Side-chain changes in an antibody Fv directed at a Bullifex DUF1653 protein

The starting design is an antibody Fv that sits against a short loop of its target and the neighbouring strands and helix, mainly through its heavy chain. The target is a DUF1653 domain-containing protein from Bullifex, possibly a single domain of it. All structures and binding effects here are computed, not measured. Numbering is sequential along each chain; binder residues are marked heavy or light.

Target sequence: MFLSPVNGCYSKQFKTVKSWDEIRKLLIPSTSREIVKGRYRHFKNKYYEVVDIAIHSETRERYVVYRALYGDKALYIRPYEMFASLVDKTKYPNAGQEYRFELVN

Starting design: VH: EVQLVESGGGLIQPGGSLRLSCAASGLTVRDSIMHWVRQAPGKGLEWVSVLYWDGDTRYADSVKGRFTISRNNSKNTLYLQMNSLRAEDTAIYYCARQRFGAFDSWGQGTLVTVSS VL: DIQMTQSPSSVSASVGDRVTITCRASQGIGYVLAWYQQKPGKAPQLLIYAASSLQSGVPPRFSGSGSGTDFTLTITSLQPEDFASYYCQQGKGSSPTTFGGGTKVEIK

Folding the sequences together gives this model.
Amino acid sequence: MFLSPVNGCYSKQFKTVKSWDEIRKLLIPSTSREIVKGRYRHFKNKYYEVVDIAIHSETRERYVVYRALYGDKALYIRPYEMFASLVDKTKYPNAGQEYRFELVN
Amino acid sequence: EVQLVESGGGLIQPGGSLRLSCAASGLTVRDSIMHWVRQAPGKGLEWVSVLYWDGDTRYADSVKGRFTISRNNSKNTLYLQMNSLRAEDTAIYYCARQRFGAFDSWGQGTLVTVSS
Amino acid sequence: DIQMTQSPSSVSASVGDRVTITCRASQGIGYVLAWYQQKPGKAPQLLIYAASSLQSGVPPRFSGSGSGTDFTLTITSLQPEDFASYYCQQGKGSSPTTFGGGTKVEIK
């Protein structure tokens, strides 16, 4: 449903799409949700605690601050949009959840 | 894959209005920091406006009071409403997504020509 | 506002040459500086972000350096496909985003 980069060469794999109607048909509706503090399951079945949402003081970009609930309990940051994104079903067709991180109760 | 597609450009007389659209896929406009950047024929790049994820906006002095950046989250689309157009607004208009302080995704641009 | 002074405005060079483009900010911008390549008739494409980080897919002959106010883009072995215009950009969120005036790289 959602597309991701196809390979390591970031050049487009095909010619520029020129038709506005054709482009409109290719648009995939974005899904969005608010990331809140709490416990999340990653689609590879690891668990994390979102500690806070930080704002980069120079770029004003948001970062999710989250801690692994396994191993060394490391603290991580990730760009908000990346944390909130859907699983790439072309790469992981058997993923058991829609979002890369899903809030658990 | 991020894809940004601008539309709505055209030929218009001075004092006229146009609304540009930027349809997005592969990113969520609501969660992103989105910009408009323009380029007059044969000239360099000029920043126009930004819309932050929290709804805050900023404008270049040359367009303040005349241009309005906005979005429709359900359509995942960014807009630029351009009013009181002047000849010096003639340019290709690009939408762009900010990440790491840079514009890592750009549309192909849409041409706005303001002339009698 | 932060002014970005980019030089040179143009350069004529041969395939294999080293090309250096500089950009100076009117006040400190830390490392929040990007470089773009724009080929005729195309949108700009990101080359370098955060002063020295290479965007995915960009050939390693491109490199960026600098911090604060003085920044450099280097192409270590100019190729025919590098004929383009190049722009620097500051992205510090406390100020409106601004671009350098551009550098046109022409192949002799």

In CDR-H2, heavy Tyr52, Trp53, Asp54 and Asp56 surround target Arg60, with both aspartates forming salt bridges. In CDR-H3, heavy Gln98, Phe100 and Gly101 hydrogen-bond to target Glu61, while heavy Arg99 pairs with target Glu81. Heavy Asp31 pairs with target Arg62, and light Val32 and Gly93 meet target Glu58. Each variant is compared with the parent sequence, the best design up to that point.

With heavy tryptophan 53 to glycine and aspartate 54 to alanine, predicted binding comes out weaker than for the parent sequence. The tryptophan lay against target Ile55 and Arg62 and hydrogen-bonded to the Arg60 backbone, and the aspartate paired with Arg60. Their small replacements only graze Arg62. The pose shifts and the heavy Asp31 salt bridge also breaks, suggesting that this loop needs bulk, charge or both.

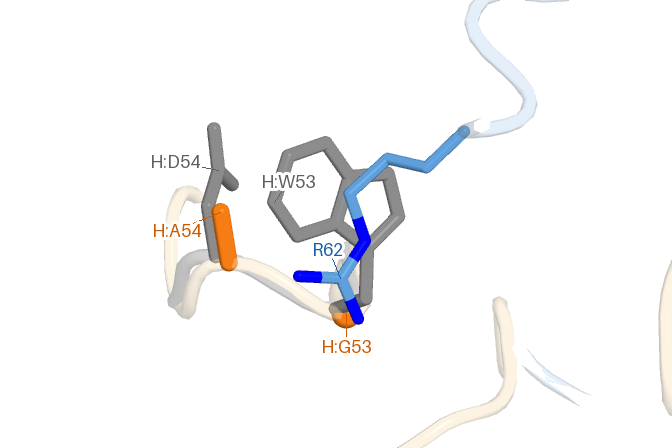
Heavy Trp53 to glycine and Asp54 to alanine near target Arg62, with old side chains gray, new ones orange and target residues blue. Here and below, any dashes link polar atoms that lie close in one sampled model; some don't hold up in repeat predictions, and the text doesn't count them.

The variant with heavy arginine 30 to serine, heavy tyrosine 52 to serine and light serine 56 to valine has a predicted affinity that sinks far below the parent's. No reliable pose emerges. Heavy Arg30 hardly reached the target and light Ser56 had no steady contact, so the likeliest cause is losing the ring against target Arg60.

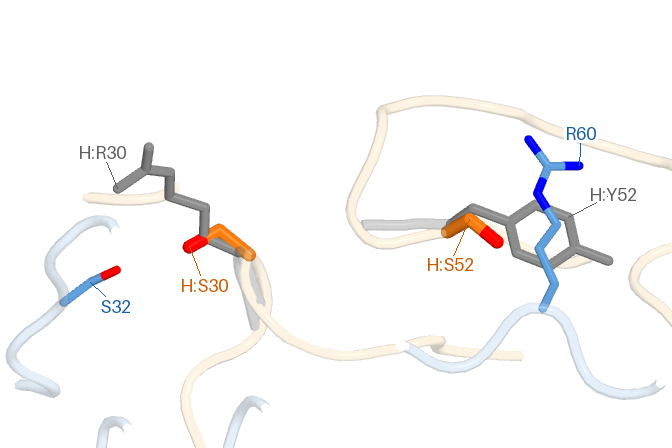
Heavy Arg30 and Tyr52 to serine, overlaid near target Ser32 and Arg60.

Changing heavy arginine 99 to histidine and glycine 101 to alanine seems to hurt modelled binding badly. The shorter, mostly neutral histidine gives up the salt bridge to target Glu81 and the packing on Met82. Alanine keeps the backbone hydrogen bond to target Glu61 and adds contact with Thr59, but the pose moves and light Val32 leaves target Glu58.

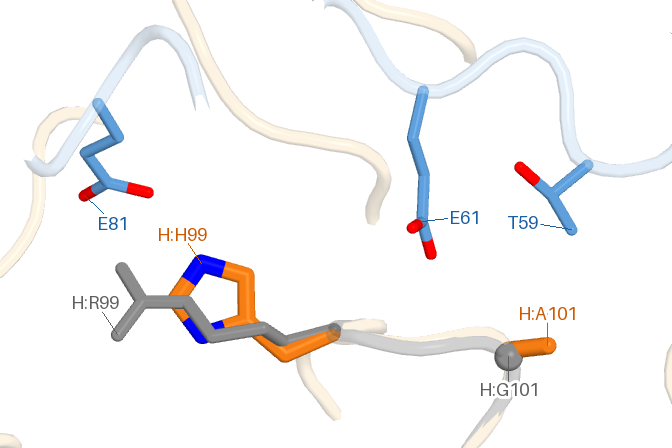
Heavy Arg99 to histidine and Gly101 to alanine, overlaid near target Thr59, Glu61 and Glu81.

Consider light serine 56 to threonine and serine 94 to lysine. Relative to the parent sequence, predicted affinity is neither clearly raised nor lowered. In a shifted pose, the threonine newly reaches target Ser11 and the Tyr10 backbone, to no evident benefit. The lysine, like the serine before it, only brushes target Glu58 and forms no salt bridge. The parent is retained.

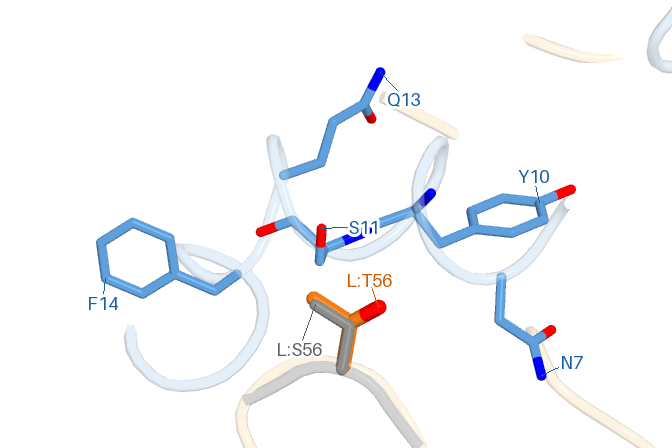
Light Ser56 to threonine, overlaid near target Tyr10 and Ser11.

With heavy arginine 99 to proline and phenylalanine 100 to isoleucine, computed binding comes out far weaker, and the complex cannot be placed with confidence. The changes remove the charge facing target Glu81 and the ring lying on target Tyr63 and Pro79. Proline may also distort the backbone that binds target Glu61.

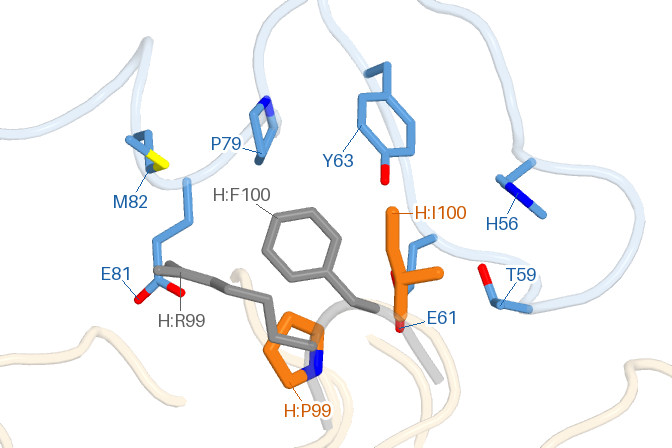
Heavy Arg99 to proline and Phe100 to isoleucine, overlaid near target Glu61, Tyr63, Pro79 and Glu81.

For heavy threonine 28 to glutamine with aspartate 31 to glutamate, predicted affinity probably stays level with the parent's. The pose shifts, and the glutamine hydrogen-bonds to the target Pro29 backbone, where threonine made only glancing contacts nearby. The glutamate trades target Arg62 and Tyr80 for a hydrogen bond and packing with target Ser32. Gains and losses may cancel, and neither change is kept.

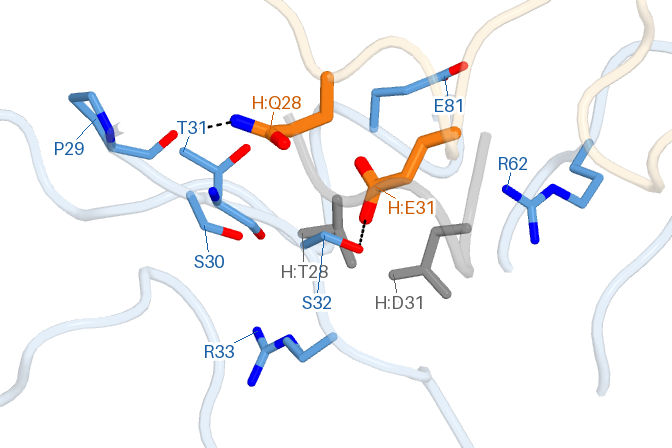
Heavy Thr28 to glutamine and Asp31 to glutamate near target Pro29, Ser32 and Arg62.

Changing heavy leucine 27 to tyrosine and tyrosine 52 to glutamine appears to hurt predicted binding severely, leaving no dependable pose. Leu27 had no steady target contact. Suspicion again falls on position 52, since a flexible amide lacks the flat face that an aromatic ring offers target Arg60.

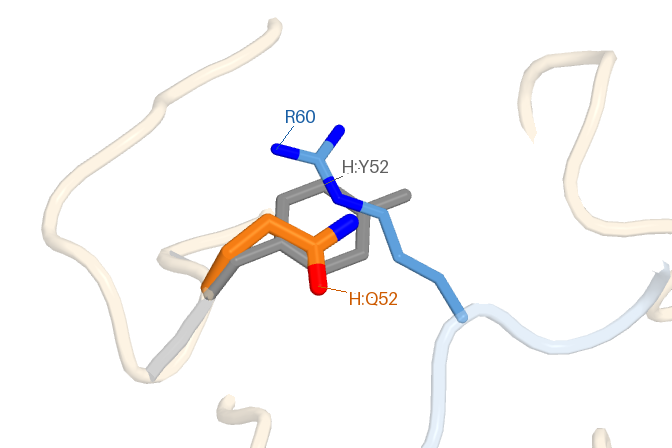
Heavy Tyr52 to glutamine, overlaid near target Arg60.

Consider heavy tyrosine 52 to phenylalanine and light glycine 93 to alanine. Predicted affinity is raised relative to the parent. Phenylalanine still rests on target Arg60, suggesting that the ring matters and the hydroxyl is dispensable. Alanine preserves the backbone hydrogen bond with target Glu58 and adds packing against Thr59 as the pose shifts. Either change may be responsible, and both enter the parent sequence.

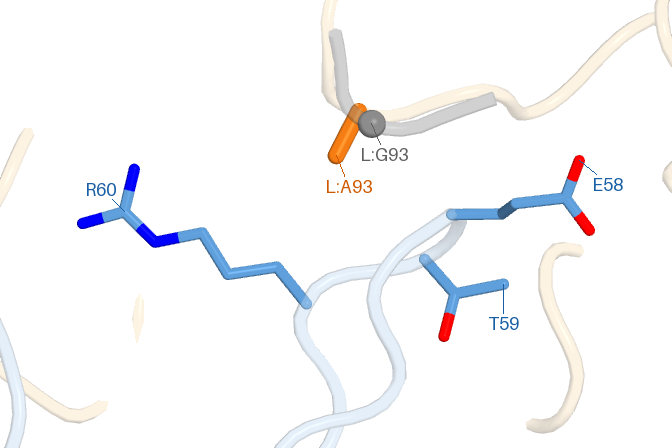
Light Gly93 to alanine, overlaid near target Glu58, Thr59 and Arg60.

With heavy tryptophan 53 to glutamine, heavy aspartate 54 to leucine and light valine 32 to arginine, modelled binding comes out much weaker than for the new parent. No convincing pose is found. Light Val32 lay against target Glu58, and an arginine there might attract the acid, but any such benefit fails to offset losing the tryptophan ring and the salt bridge to target Arg60.

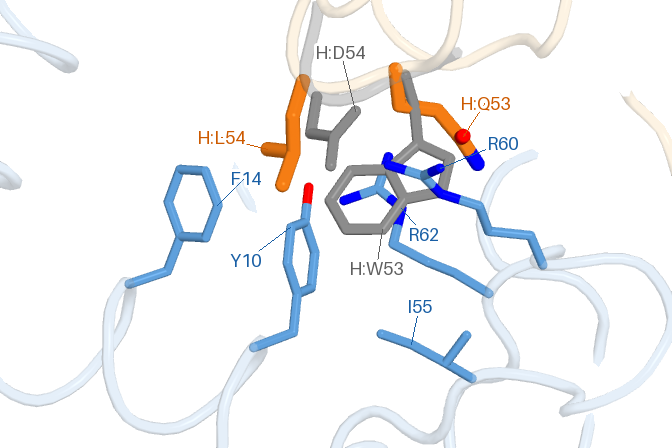
Heavy Trp53 to glutamine and Asp54 to leucine, overlaid near target Ile55, Arg60 and Arg62.

The variant with heavy aspartate 31 to isoleucine, heavy aspartate 54 to leucine and light lysine 92 to tyrosine falls far below the parent in predicted affinity. Its placement is uncertain. The lysine scarcely met target Glu58, whereas the aspartates paired with target Arg62 and Arg60, charges that hydrocarbon side chains cannot balance.

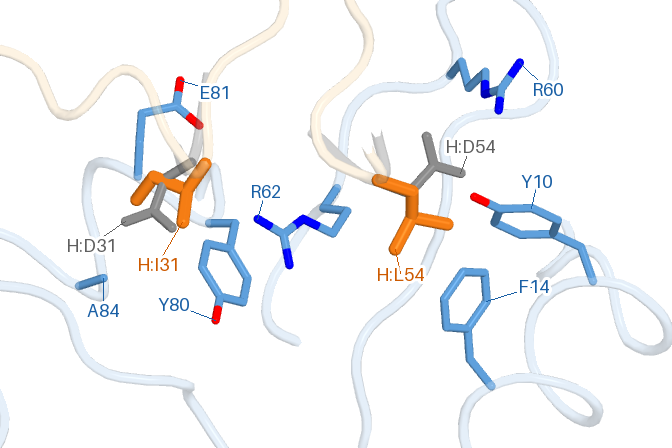
Heavy Asp31 to isoleucine and Asp54 to leucine, overlaid near target Arg60, Arg62 and Tyr80.

Changing heavy isoleucine 33 to proline, heavy aspartate 56 to tryptophan and light lysine 92 to isoleucine seems to help predicted binding. Proline keeps the packing on target Glu61. Tryptophan gives up a salt bridge but still lies against target Arg60, and isoleucine packs on target Glu58, which lysine only skimmed.

Elsewhere, heavy Arg58 no longer sits close to the like charge of target Arg60. Heavy Asp31 loses its salt bridge to target Arg62 and gains contact with Glu81, and heavy Trp53 loses its hydrogen bond. Better packing and less repulsion plausibly outweigh the lost polar bonds, although no single change can be credited. All three are carried forward.

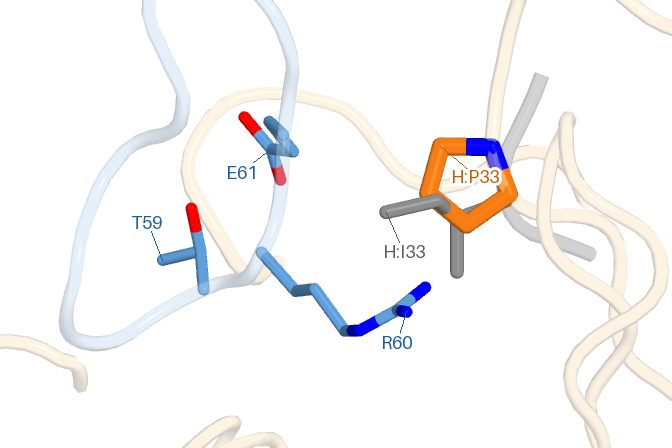
Heavy Ile33 to proline near target Thr59, Arg60 and Glu61.

Consider heavy arginine 99 to asparagine, with light glycine 91 to asparagine and isoleucine 92 to threonine. Predicted affinity is sharply lowered relative to the updated parent, and no pose is well defined. Asparagine lacks the charge and reach that heavy Arg99 brought to target Glu81 and Met82. The light changes add bulk at the fringe of target Glu58 and Thr59 and shrink the side chain packed on Glu58.

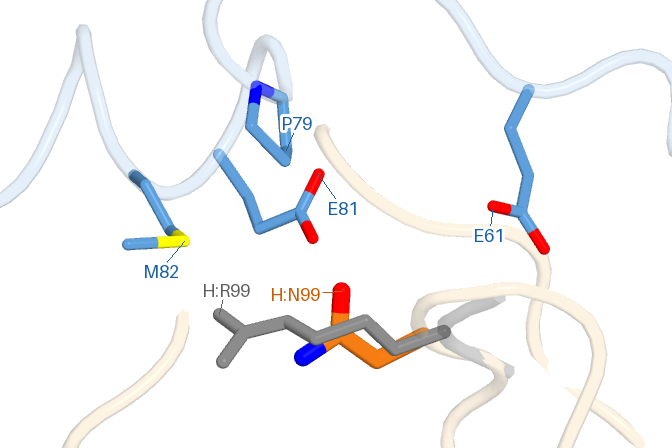
Heavy Arg99 to asparagine, overlaid near target Glu81 and Met82.

With heavy phenylalanine 100 to leucine and light glycine 91 to tyrosine, computed binding comes out far weaker, without a trustworthy pose. Leucine may cover target Pro79 less well than a flat ring does, or tyrosine may not fit where glycine just cleared target Glu58 and Thr59.

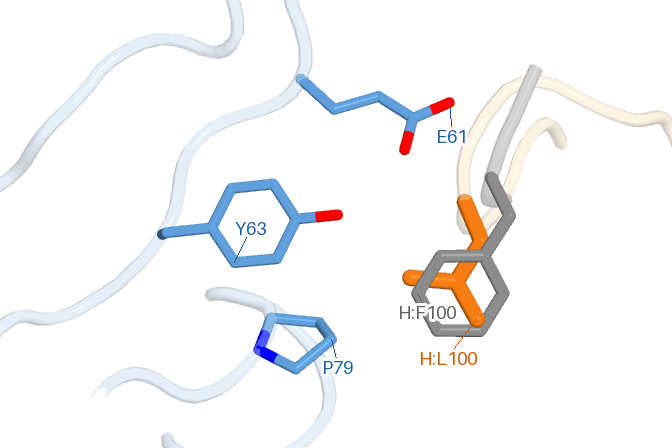
Heavy Phe100 to leucine, overlaid near target Glu61, Tyr63 and Pro79.

For heavy serine 32 to lysine, aspartate 54 to glutamate and glycine 101 to tryptophan, predicted affinity sinks far below the parent's. The model finds no settled pose. Lysine offers a charge near target Glu81, and glutamate conserves the one facing Arg60, though at greater length. Crowding seems the likeliest problem, since tryptophan lands where the glycine backbone binds target Glu61.

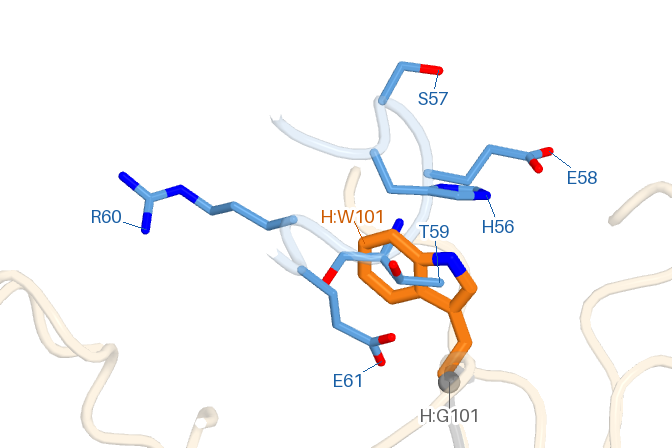
Heavy Gly101 to tryptophan, overlaid near target Thr59, Arg60 and Glu61.

Changing heavy serine 32 to histidine and phenylalanine 100 to tyrosine seems to hurt modelled binding. Histidine packs on target Glu81, which serine hardly reached, and tyrosine keeps the contacts with target Glu61 and Pro79. In the shifted pose, heavy Asp31 regains its salt bridge to target Arg62, but heavy Arg99 loses its packing on target Glu81 and Met82. That loss may explain the decline.

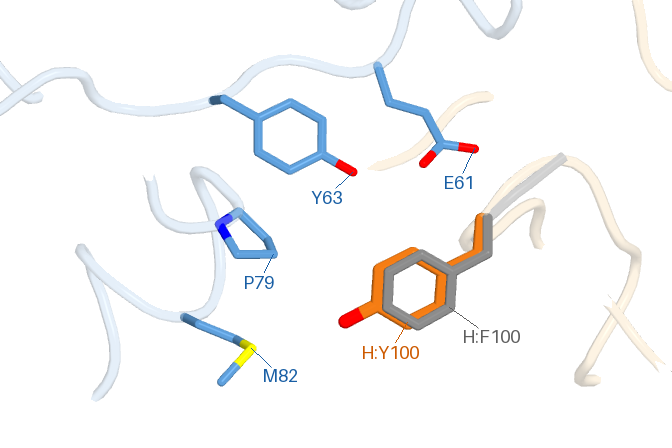
Heavy Phe100 to tyrosine, overlaid near target Glu61, Tyr63, Pro79 and Met82.

Consider heavy serine 32 to lysine, with light glycine 91 and alanine 93 both to lysine. Predicted affinity is greatly lowered, and no credible pose remains. The new charges are near target Glu81 and Glu58, but long side chains may crowd the close backbone contact between light residue 93 and target Glu58.

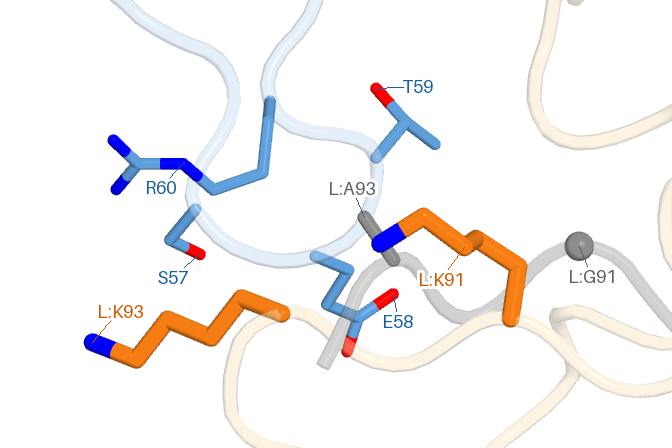
Light Gly91 and Ala93 to lysine near target Glu58 and Thr59.

With heavy aspartate 31 to glutamate and tryptophan 53 to leucine, predicted binding comes out far weaker, with no reliable placement. Asp31 lay against target Tyr80 and Glu81, and glutamate was tolerated there in an earlier background. The likelier cause is therefore leucine, which is probably too small to span target Ile55, Arg60 and Arg62.

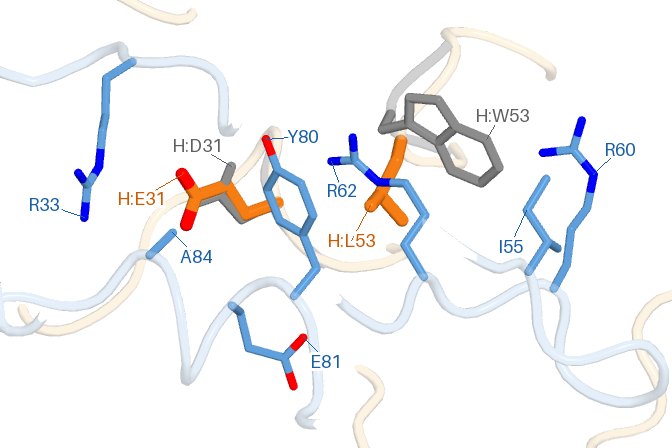
Heavy Asp31 to glutamate and Trp53 to leucine, overlaid near target Ile55, Arg60, Arg62 and Tyr80.

The variant with heavy serine 32 to tryptophan and glycine 101 to proline drops far below the parent in computed affinity. Its pose is unresolved. Proline has no backbone NH to donate to target Glu61 and restricts the loop, while tryptophan adds considerable bulk beside target Glu81.

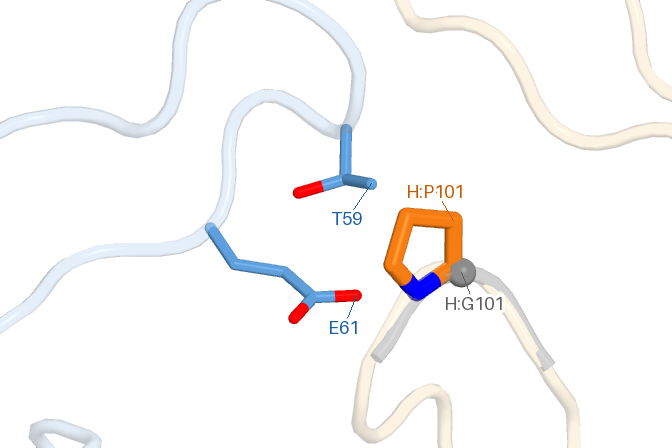
Heavy Gly101 to proline, overlaid near target Thr59 and Glu61.

The best design overall carries heavy Pro33, Phe52 and Trp56 with light Ile92 and Ala93. It is predicted to bind far better than the starting design, with moderate confidence in the interface.

Final design: VH: EVQLVESGGGLIQPGGSLRLSCAASGLTVRDSPMHWVRQAPGKGLEWVSVLFWDGWTRYADSVKGRFTISRNNSKNTLYLQMNSLRAEDTAIYYCARQRFGAFDSWGQGTLVTVSS VL: DIQMTQSPSSVSASVGDRVTITCRASQGIGYVLAWYQQKPGKAPQLLIYAASSLQSGVPPRFSGSGSGTDFTLTITSLQPEDFASYYCQQGIASSPTTFGGGTKVEIK

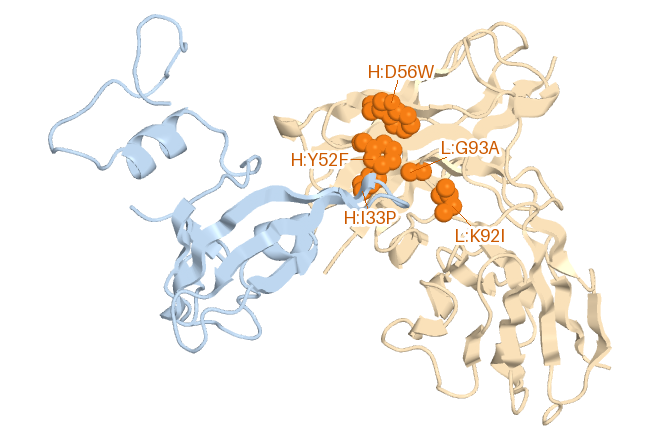
The whole final complex, with the target pale blue, the binder pale orange and side chains that differ from the start as orange spheres.

The predictions favor a binder that grips target Glu58 to Arg62 and reaches across to Pro79 to Met82. Around target Arg60, they favor aromatic rings at heavy 52, 53 and 56 with aspartate at heavy 54. Target Glu61 is best served by heavy Gln98, the backbones of heavy Phe100 and Gly101, and a compact nonpolar residue at heavy 33. Heavy Arg99 supplies charge and reach toward target Glu81 and Met82, and the heavy Phe100 ring covers target Pro79. Beside target Glu58 and Thr59, modest nonpolar side chains are favored: light Val32, Ile92 and Ala93.

The predictions disfavor removing the rings at heavy 52, 53 or 100, replacing heavy Asp54 or Arg99, and enlarging heavy Ser32, heavy Gly101 or light Gly91. They give no support to adding positive charge simply because a target acid is nearby. Because every variant combines changes, these preferences for single positions remain inferences.